Biochemist: A glutamate sits almost at the tip of the C-terminal tail of our target, a RelE family toxin from a Campylobacterales toxin-antitoxin system.

The target reads: MSYEVNVVDEFKKDVKKLFKKYKSIKGDILELIEVLEEDYSVGIHLGNDLYKIRVKNSDVGGKSGGYRVIYYTKLSNNSVYLLTIYSKTQKENIDVKILQPIIDKLNKVVDGEG

The starting antibody Fv reads: VH: QVQLKQSDAELVKPGASVKISCKASGYDFDLFQMHWVKQKPEQGLDWIGYIPVYLQLPKYNEKFKDKVTLTADKSSSTASMHLNSLTSEDSAVYFCKRRGPKNSYWGQGTTLTVSS VL: DILMTQSHKFMSTSVGDRVSITCKASQDIRDYLAWYQQKPGRSPKVLIYSDNSRATGVPDRFTGSGSGTDFTLTISNVQSEDLTDYFCQQSISKSLTFGVGTKLELK

The two are predicted to dock like this:
């Protein structure tokens, strides 16, 4: 099963910030995208079509590295949208309510095209 | 309004190369991916591949991987397809398309004629 | 690749008739099936997505049905503008594939 994996502006901003420290981040995101294109459900379901997944950080050795990515699934468009990425050491939990404005903006665009 | 406007028809000689362009408007160009499709009258539609505009990481149908190069330029909101080493088998109408929730958005098509 | 087969390249009908165009997938594609209409010299226009959902502005006389591997586009009360080409497409795989099309002609 194949889904189109897209990224929102907020995700792009997160990547730009992390790239300053972690130069291999785009390669790590590429691996994530290939996984999600085949199976969007591999992450932890957070409700409301949101998922969280752990992504390796190729620039960090050992057990302390890794990113978290929150992504949104849109079945009506067979699409996955990467909403945010953050370093595991910076955050333990994310309040999904802060993502709602991103989801609302995205759905205005996607649904408004219908 | 989402619109995809393709470059004009091309008449080229065998062995040459050509670039077909697709200018997008009415949406955030790098939020979506751009697909390309080949159509010959008697053979129907062939999917060529797509390019995720943000990551610049094109994916190709194996049948076209040595024929086609896909690119995207965010500053001009233009996706492009470069075809090399043209033969008469490359004569077709080529479309760019983008996925939509209840519709697909298609360019108007670019006719390529490869003739000696 | 998933092969999409439309068994009839041509079908003859009359205005006002009911016609059914079939499409068979080489493997289970669930409901990830779309139908396109294409008039000569024009780009394809989606009629049906997700097996049986009409795209915006598509008349009620167009109905999609089926699931898994066997799909049907039914046109009730055929109009003269419907006498054109119809393609199916699967989207379960990122390697999209299309049927070769069925041309609907005046009897």

Structural biologist: All structures and outcomes here are computed predictions, untested by experiment. Numbering is sequential along each chain. Binder residues carry VH or VL, and the rest are the target's.

Biochemist: Does the candidate with serine in place of VH Asp30 lose affinity?

Structural biologist: No, predicted affinity is preserved. In CDR-H1, the aspartate forms a salt bridge with target Lys12 but lies near the like charge of Asp9. Serine gives up both attraction and repulsion, which may cancel. The starting design remains the incumbent.

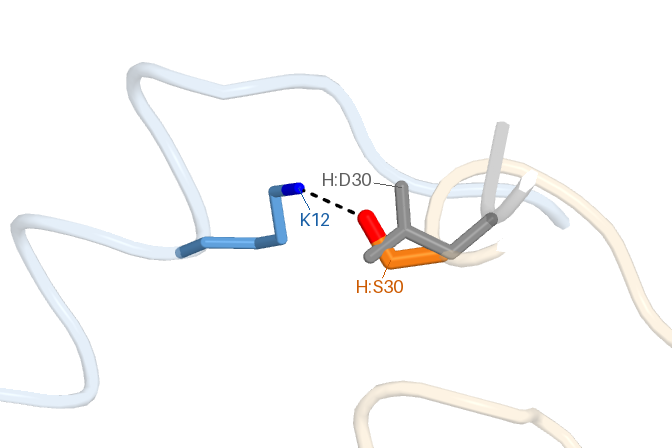
Serine (orange) in place of VH Asp30 (gray), with target Lys12 (blue). These views use one predicted model apiece and draw its polar contacts as dashes; the text counts only contacts that most of the models share.

Biochemist: Does asparagine in place of VH Asp30 improve complementarity?

Structural biologist: No, modelled binding worsens, so the incumbent stays. The salt bridge gives way to a hydrogen bond from the asparagine's backbone to target Lys12. Serine also loses the charge, without penalty, so these contacts don't explain the decline.

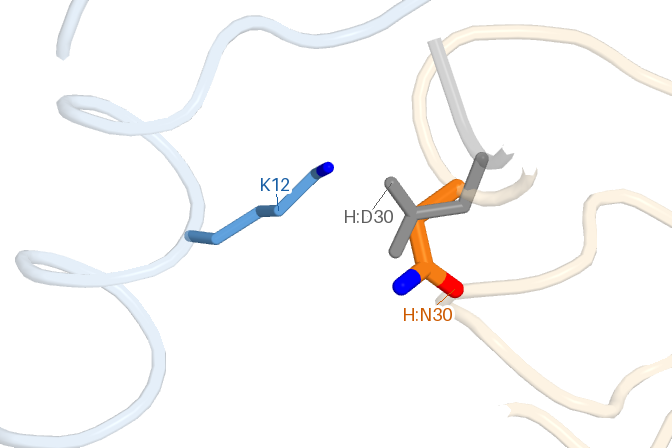
Asparagine in place of VH Asp30, with target Lys12.

Biochemist: With asparagine in place of VH Arg98, should we expect improvement?

Structural biologist: No, expect a steep decline. This CDR-H3 arginine forms a salt bridge with Glu113, the tail glutamate. Short, neutral asparagine cannot replace that pairing, a plausible cause, though its own placement is too uncertain to interpret. Arginine stays.

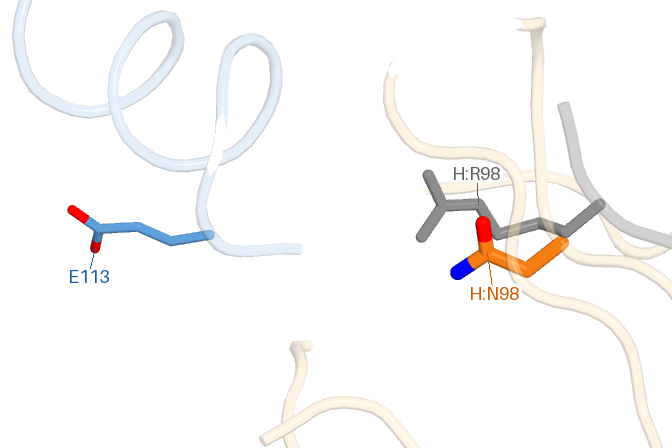
Asparagine in place of VH Arg98, with target Glu113.

Biochemist: Characterise the outcome of phenylalanine in place of VH Tyr54.

Structural biologist: Greatly improved predicted binding, and a new incumbent. The CDR-H2 tyrosine rests against target Val7 and Lys12. Phenylalanine meets Phe11, Lys12 and Val15, and its backbone hydrogen-bonds to Lys26. VH Leu31 also gains a backbone hydrogen bond with Val7. Shedding the hydroxyl probably lets the ring settle into a largely nonpolar patch.

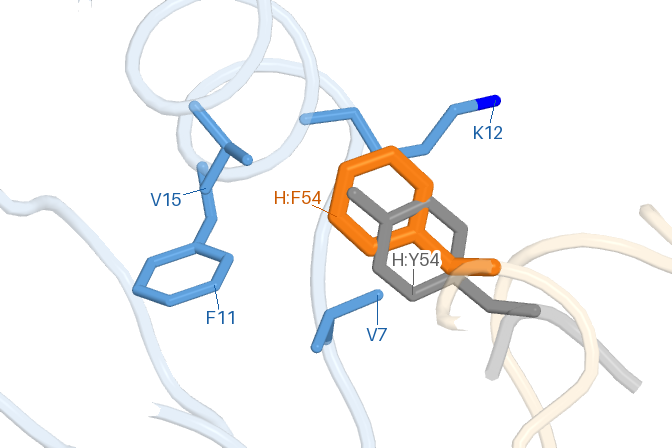
Phenylalanine in place of VH Tyr54, with target Val7, Phe11, Lys12 and Val15.

Biochemist: Suppose we put histidine in place of VH Tyr50 and tyrosine in place of VH Phe54. What happens?

Structural biologist: Binding is predicted to weaken sharply. Histidine loses the tyrosine's hydrogen bond to target Glu37 and finds no stable partner, while VH position 54 returns to its earlier contacts. That reversal probably hurts, but histidine's share is unclear. Neither edit is kept.

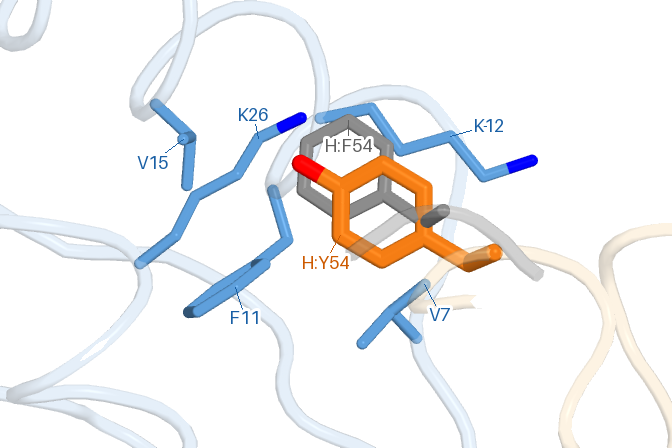
Tyrosine in place of VH Phe54, with target Val7, Phe11, Lys12, Val15 and Lys26.

Biochemist: Does phenylalanine in place of VH Leu55 cost affinity?

Structural biologist: Yes, a large loss is predicted, so leucine stays. It lies against target Lys26, Ile29 and Leu30. The ring adds Val7 and Ile33, but VH Phe32 and VH Gln33 lose contacts with Asn6, and the latter also with Glu37. Extra bulk in CDR-H2 may unsettle CDR-H1.

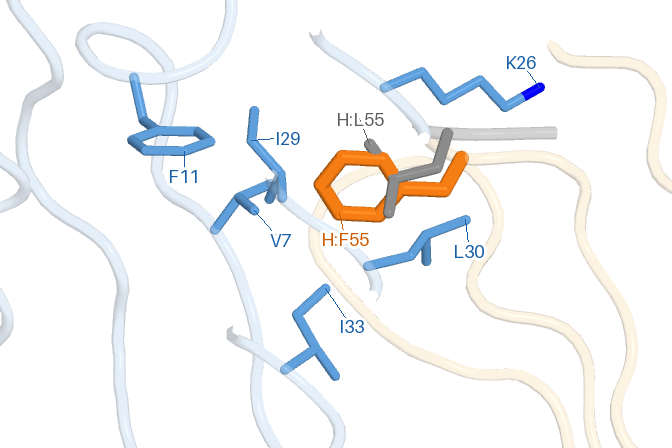
Phenylalanine in place of VH Leu55, with target Val7, Lys26, Ile29, Leu30 and Ile33.

Biochemist: Does lysine in place of VH Arg99 improve the fit?

Structural biologist: No, computed binding is essentially unchanged, and the incumbent stands. Both side chains lie against target Glu4. Arginine hydrogen-bonds to the backbones of Ser2 and Asn78, lysine to that of Asn77. Either long, positive residue seems to serve.

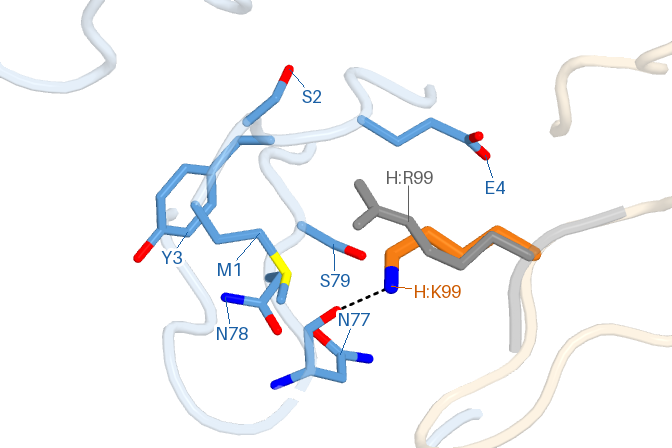
Lysine in place of VH Arg99, with target Ser2, Glu4, Asn77 and Asn78.

Biochemist: Should we expect improvement from tryptophan in place of both VH Leu57 and VH Pro101?

Structural biologist: No, expect a large decline. VH Trp57 keeps target Lys26 and Leu30 and adds Gly27, while VH Trp101 trades Glu113 and Gly114 for Asn77 and Val110. Hydrogen bonds to Val7 and Glu4 vanish elsewhere. The rings may crowd the interface, but neither can be blamed alone. Both are dropped.

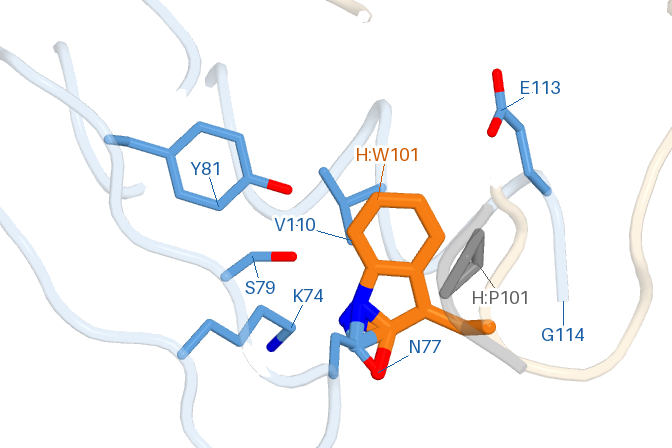
Tryptophan in place of VH Pro101, with target Asn77, Val110, Glu113 and Gly114.

Biochemist: How would you characterise glutamate in place of VH Leu57?

Structural biologist: Impaired binding, by prediction. Leucine nestles against target Lys26 and Leu30, whereas glutamate only grazes Leu30, and VH Phe54 loses its hydrogen bond to Lys26. This spot appears to favor nonpolar packing despite the nearby lysine. Leucine stays.

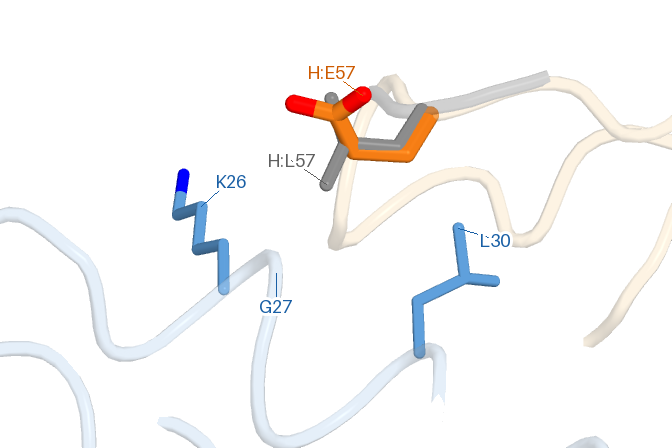
Glutamate in place of VH Leu57, with target Lys26, Gly27 and Leu30.

Biochemist: What would happen with phenylalanine in place of VL Tyr32?

Structural biologist: Binding is expected to improve, making this the incumbent. The CDR-L1 ring moves from target Met1 to Ser2, Tyr3 and Asn78, while VH Trp47 and VH Tyr50 pick up Met1. Removing the hydroxyl may let the target's N-terminus seat better between the chains.

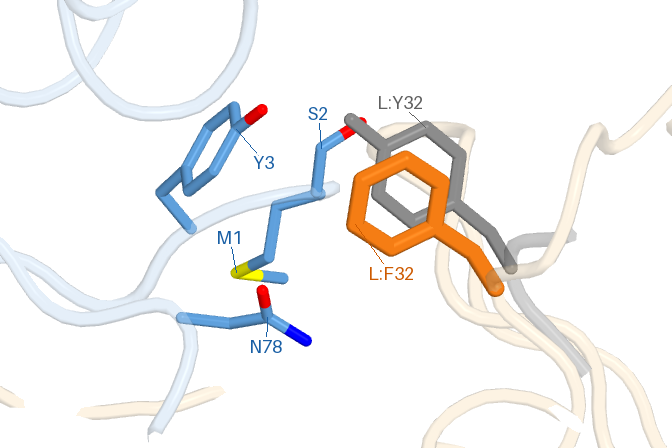
Phenylalanine in place of VL Tyr32, with target Met1, Ser2, Tyr3 and Asn78.

Biochemist: Does the candidate with methionine in place of VH Leu31 and leucine in place of VH Gly100 lose affinity?

Structural biologist: No, it gains predicted affinity and becomes the incumbent. Methionine keeps the backbone hydrogen bond with target Val7, but its packing shifts from Val7, Val8 and Lys12 to Tyr81. The new leucine brushes Tyr81 and its neighbors, where glycine only skims Glu113. Together they may cover that strand surface better, though neither earns separate credit.

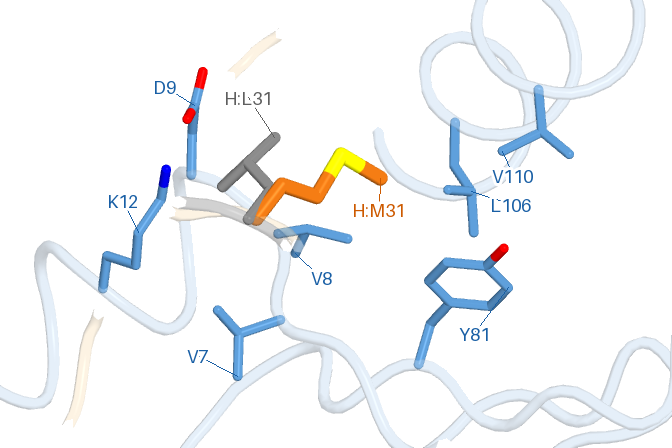
Methionine in place of VH Leu31, with target Val7, Val8, Lys12 and Tyr81.

Biochemist: Do asparagine in place of VH Tyr105 and phenylalanine in place of VL Tyr49 improve complementarity?

Structural biologist: No, modelled binding is about the same, so neither is kept. The CDR-H3 edit removes a glancing contact with target Glu113, and the VL framework edit removes a hydrogen bond to the Ser76 backbone. Both contacts seem dispensable.

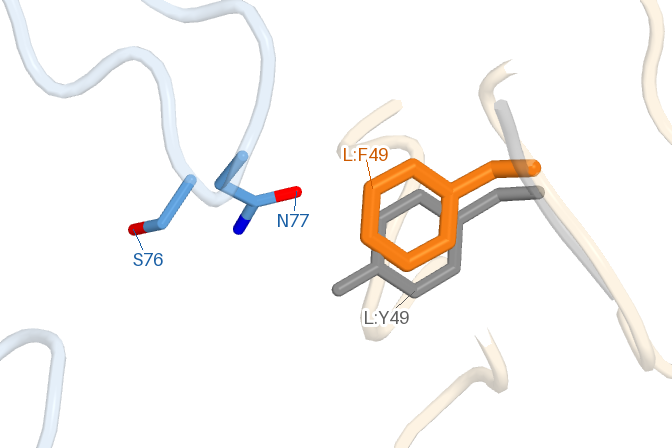
Phenylalanine in place of VL Tyr49, with target Ser76 and Asn77.

Biochemist: With serine in place of VH Lys102 and tryptophan in place of VL Phe32, should the binder improve?

Structural biologist: No, expect a decline, leaving the incumbent in place. Serine loses the lysine's backbone hydrogen bond to target Asn77. Tryptophan adds Met1 and Asn78, but VH His35, VH Trp47 and VH Tyr50 all lose Met1. Either edit could be responsible.

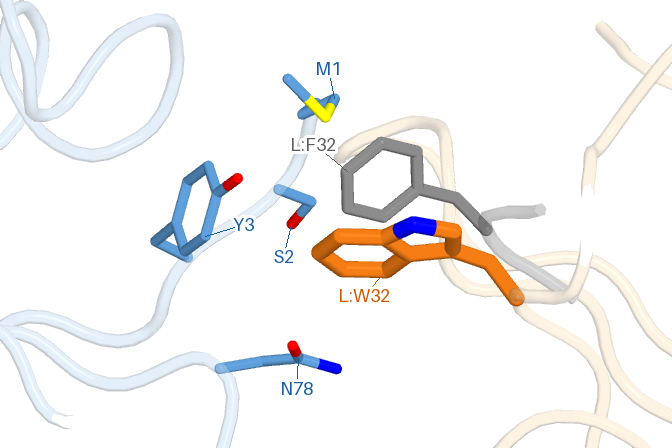
Tryptophan in place of VL Phe32, with target Met1, Ser2, Tyr3 and Asn78.

Biochemist: Characterise valine in place of VH Pro101.

Structural biologist: Essentially unchanged predicted binding, so proline stays. Valine keeps the contact with target Asn77 and adds Asn78. Both are compact and nonpolar, and probably sit similarly against this loop.

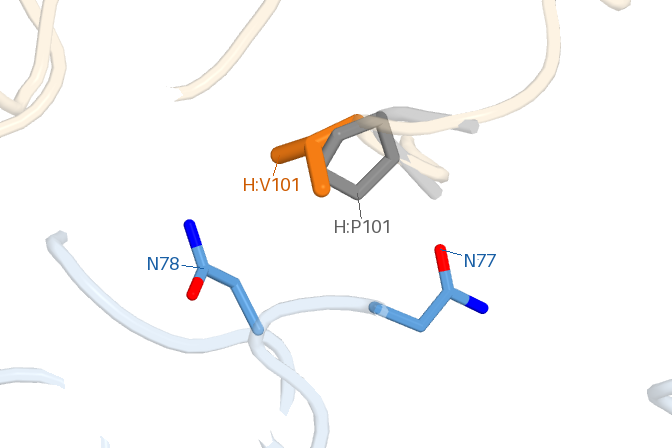
Valine in place of VH Pro101, with target Asn77 and Asn78.

Biochemist: Suppose we put glycine in place of VH Asp30. What happens to binding?

Structural biologist: Little change is predicted, and the incumbent stands. Glycine gives up the packing and salt bridge with target Lys12, scarcely reaching it or Val7. As with serine, the bridge seems to offer little net benefit.

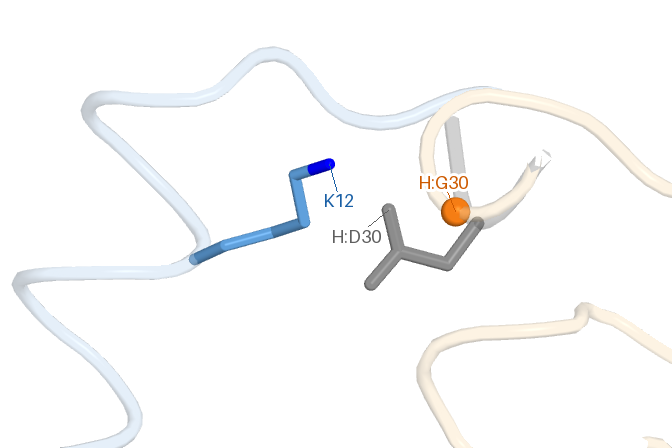
Glycine in place of VH Asp30, with target Lys12.

Biochemist: Which design is best overall?

Structural biologist: The incumbent, carrying VH Met31, VH Phe54, VH Leu100 and VL Phe32. It is predicted to bind far better than the start, with a confidently modelled interface.

It reads: VH: QVQLKQSDAELVKPGASVKISCKASGYDFDMFQMHWVKQKPEQGLDWIGYIPVFLQLPKYNEKFKDKVTLTADKSSSTASMHLNSLTSEDSAVYFCKRRLPKNSYWGQGTTLTVSS VL: DILMTQSHKFMSTSVGDRVSITCKASQDIRDFLAWYQQKPGRSPKVLIYSDNSRATGVPDRFTGSGSGTDFTLTISNVQSEDLTDYFCQQSISKSLTFGVGTKLELK

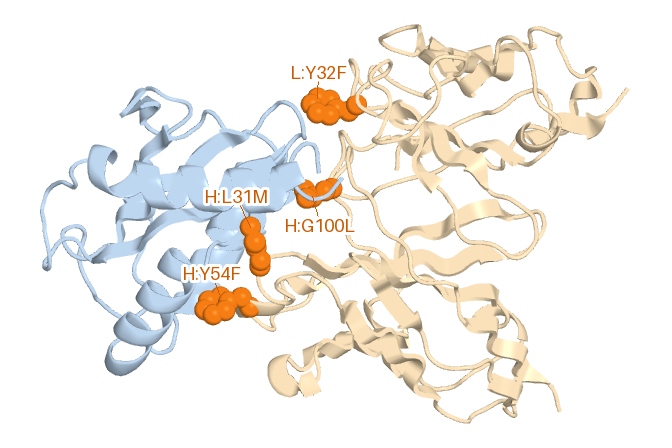
The final complex, with the target pale blue, the binder pale orange and side chains that differ from the start as orange spheres.

Biochemist: So what does this target want from a binder?

Structural biologist: The predictions favor phenylalanine over tyrosine at VH 54, against target Val7, Lys12 and Val15, and at VL 32, beside Ser2 and Tyr3. They favor leucines at VH 55 and VH 57 along the helix bearing Leu30, VH Arg98 opposite Glu113, and VH Met31 with VH Leu100 as a pair near Tyr81.

VH 99 tolerates lysine, VH 101 valine, and VH 30 serine or glycine. The predictions argue against asparagine at VH 30 or VH 98, phenylalanine at VH 55 and glutamate at VH 57. Tryptophans fare poorly too, though they appear only in paired edits. Touching more of this target does not by itself improve predicted binding.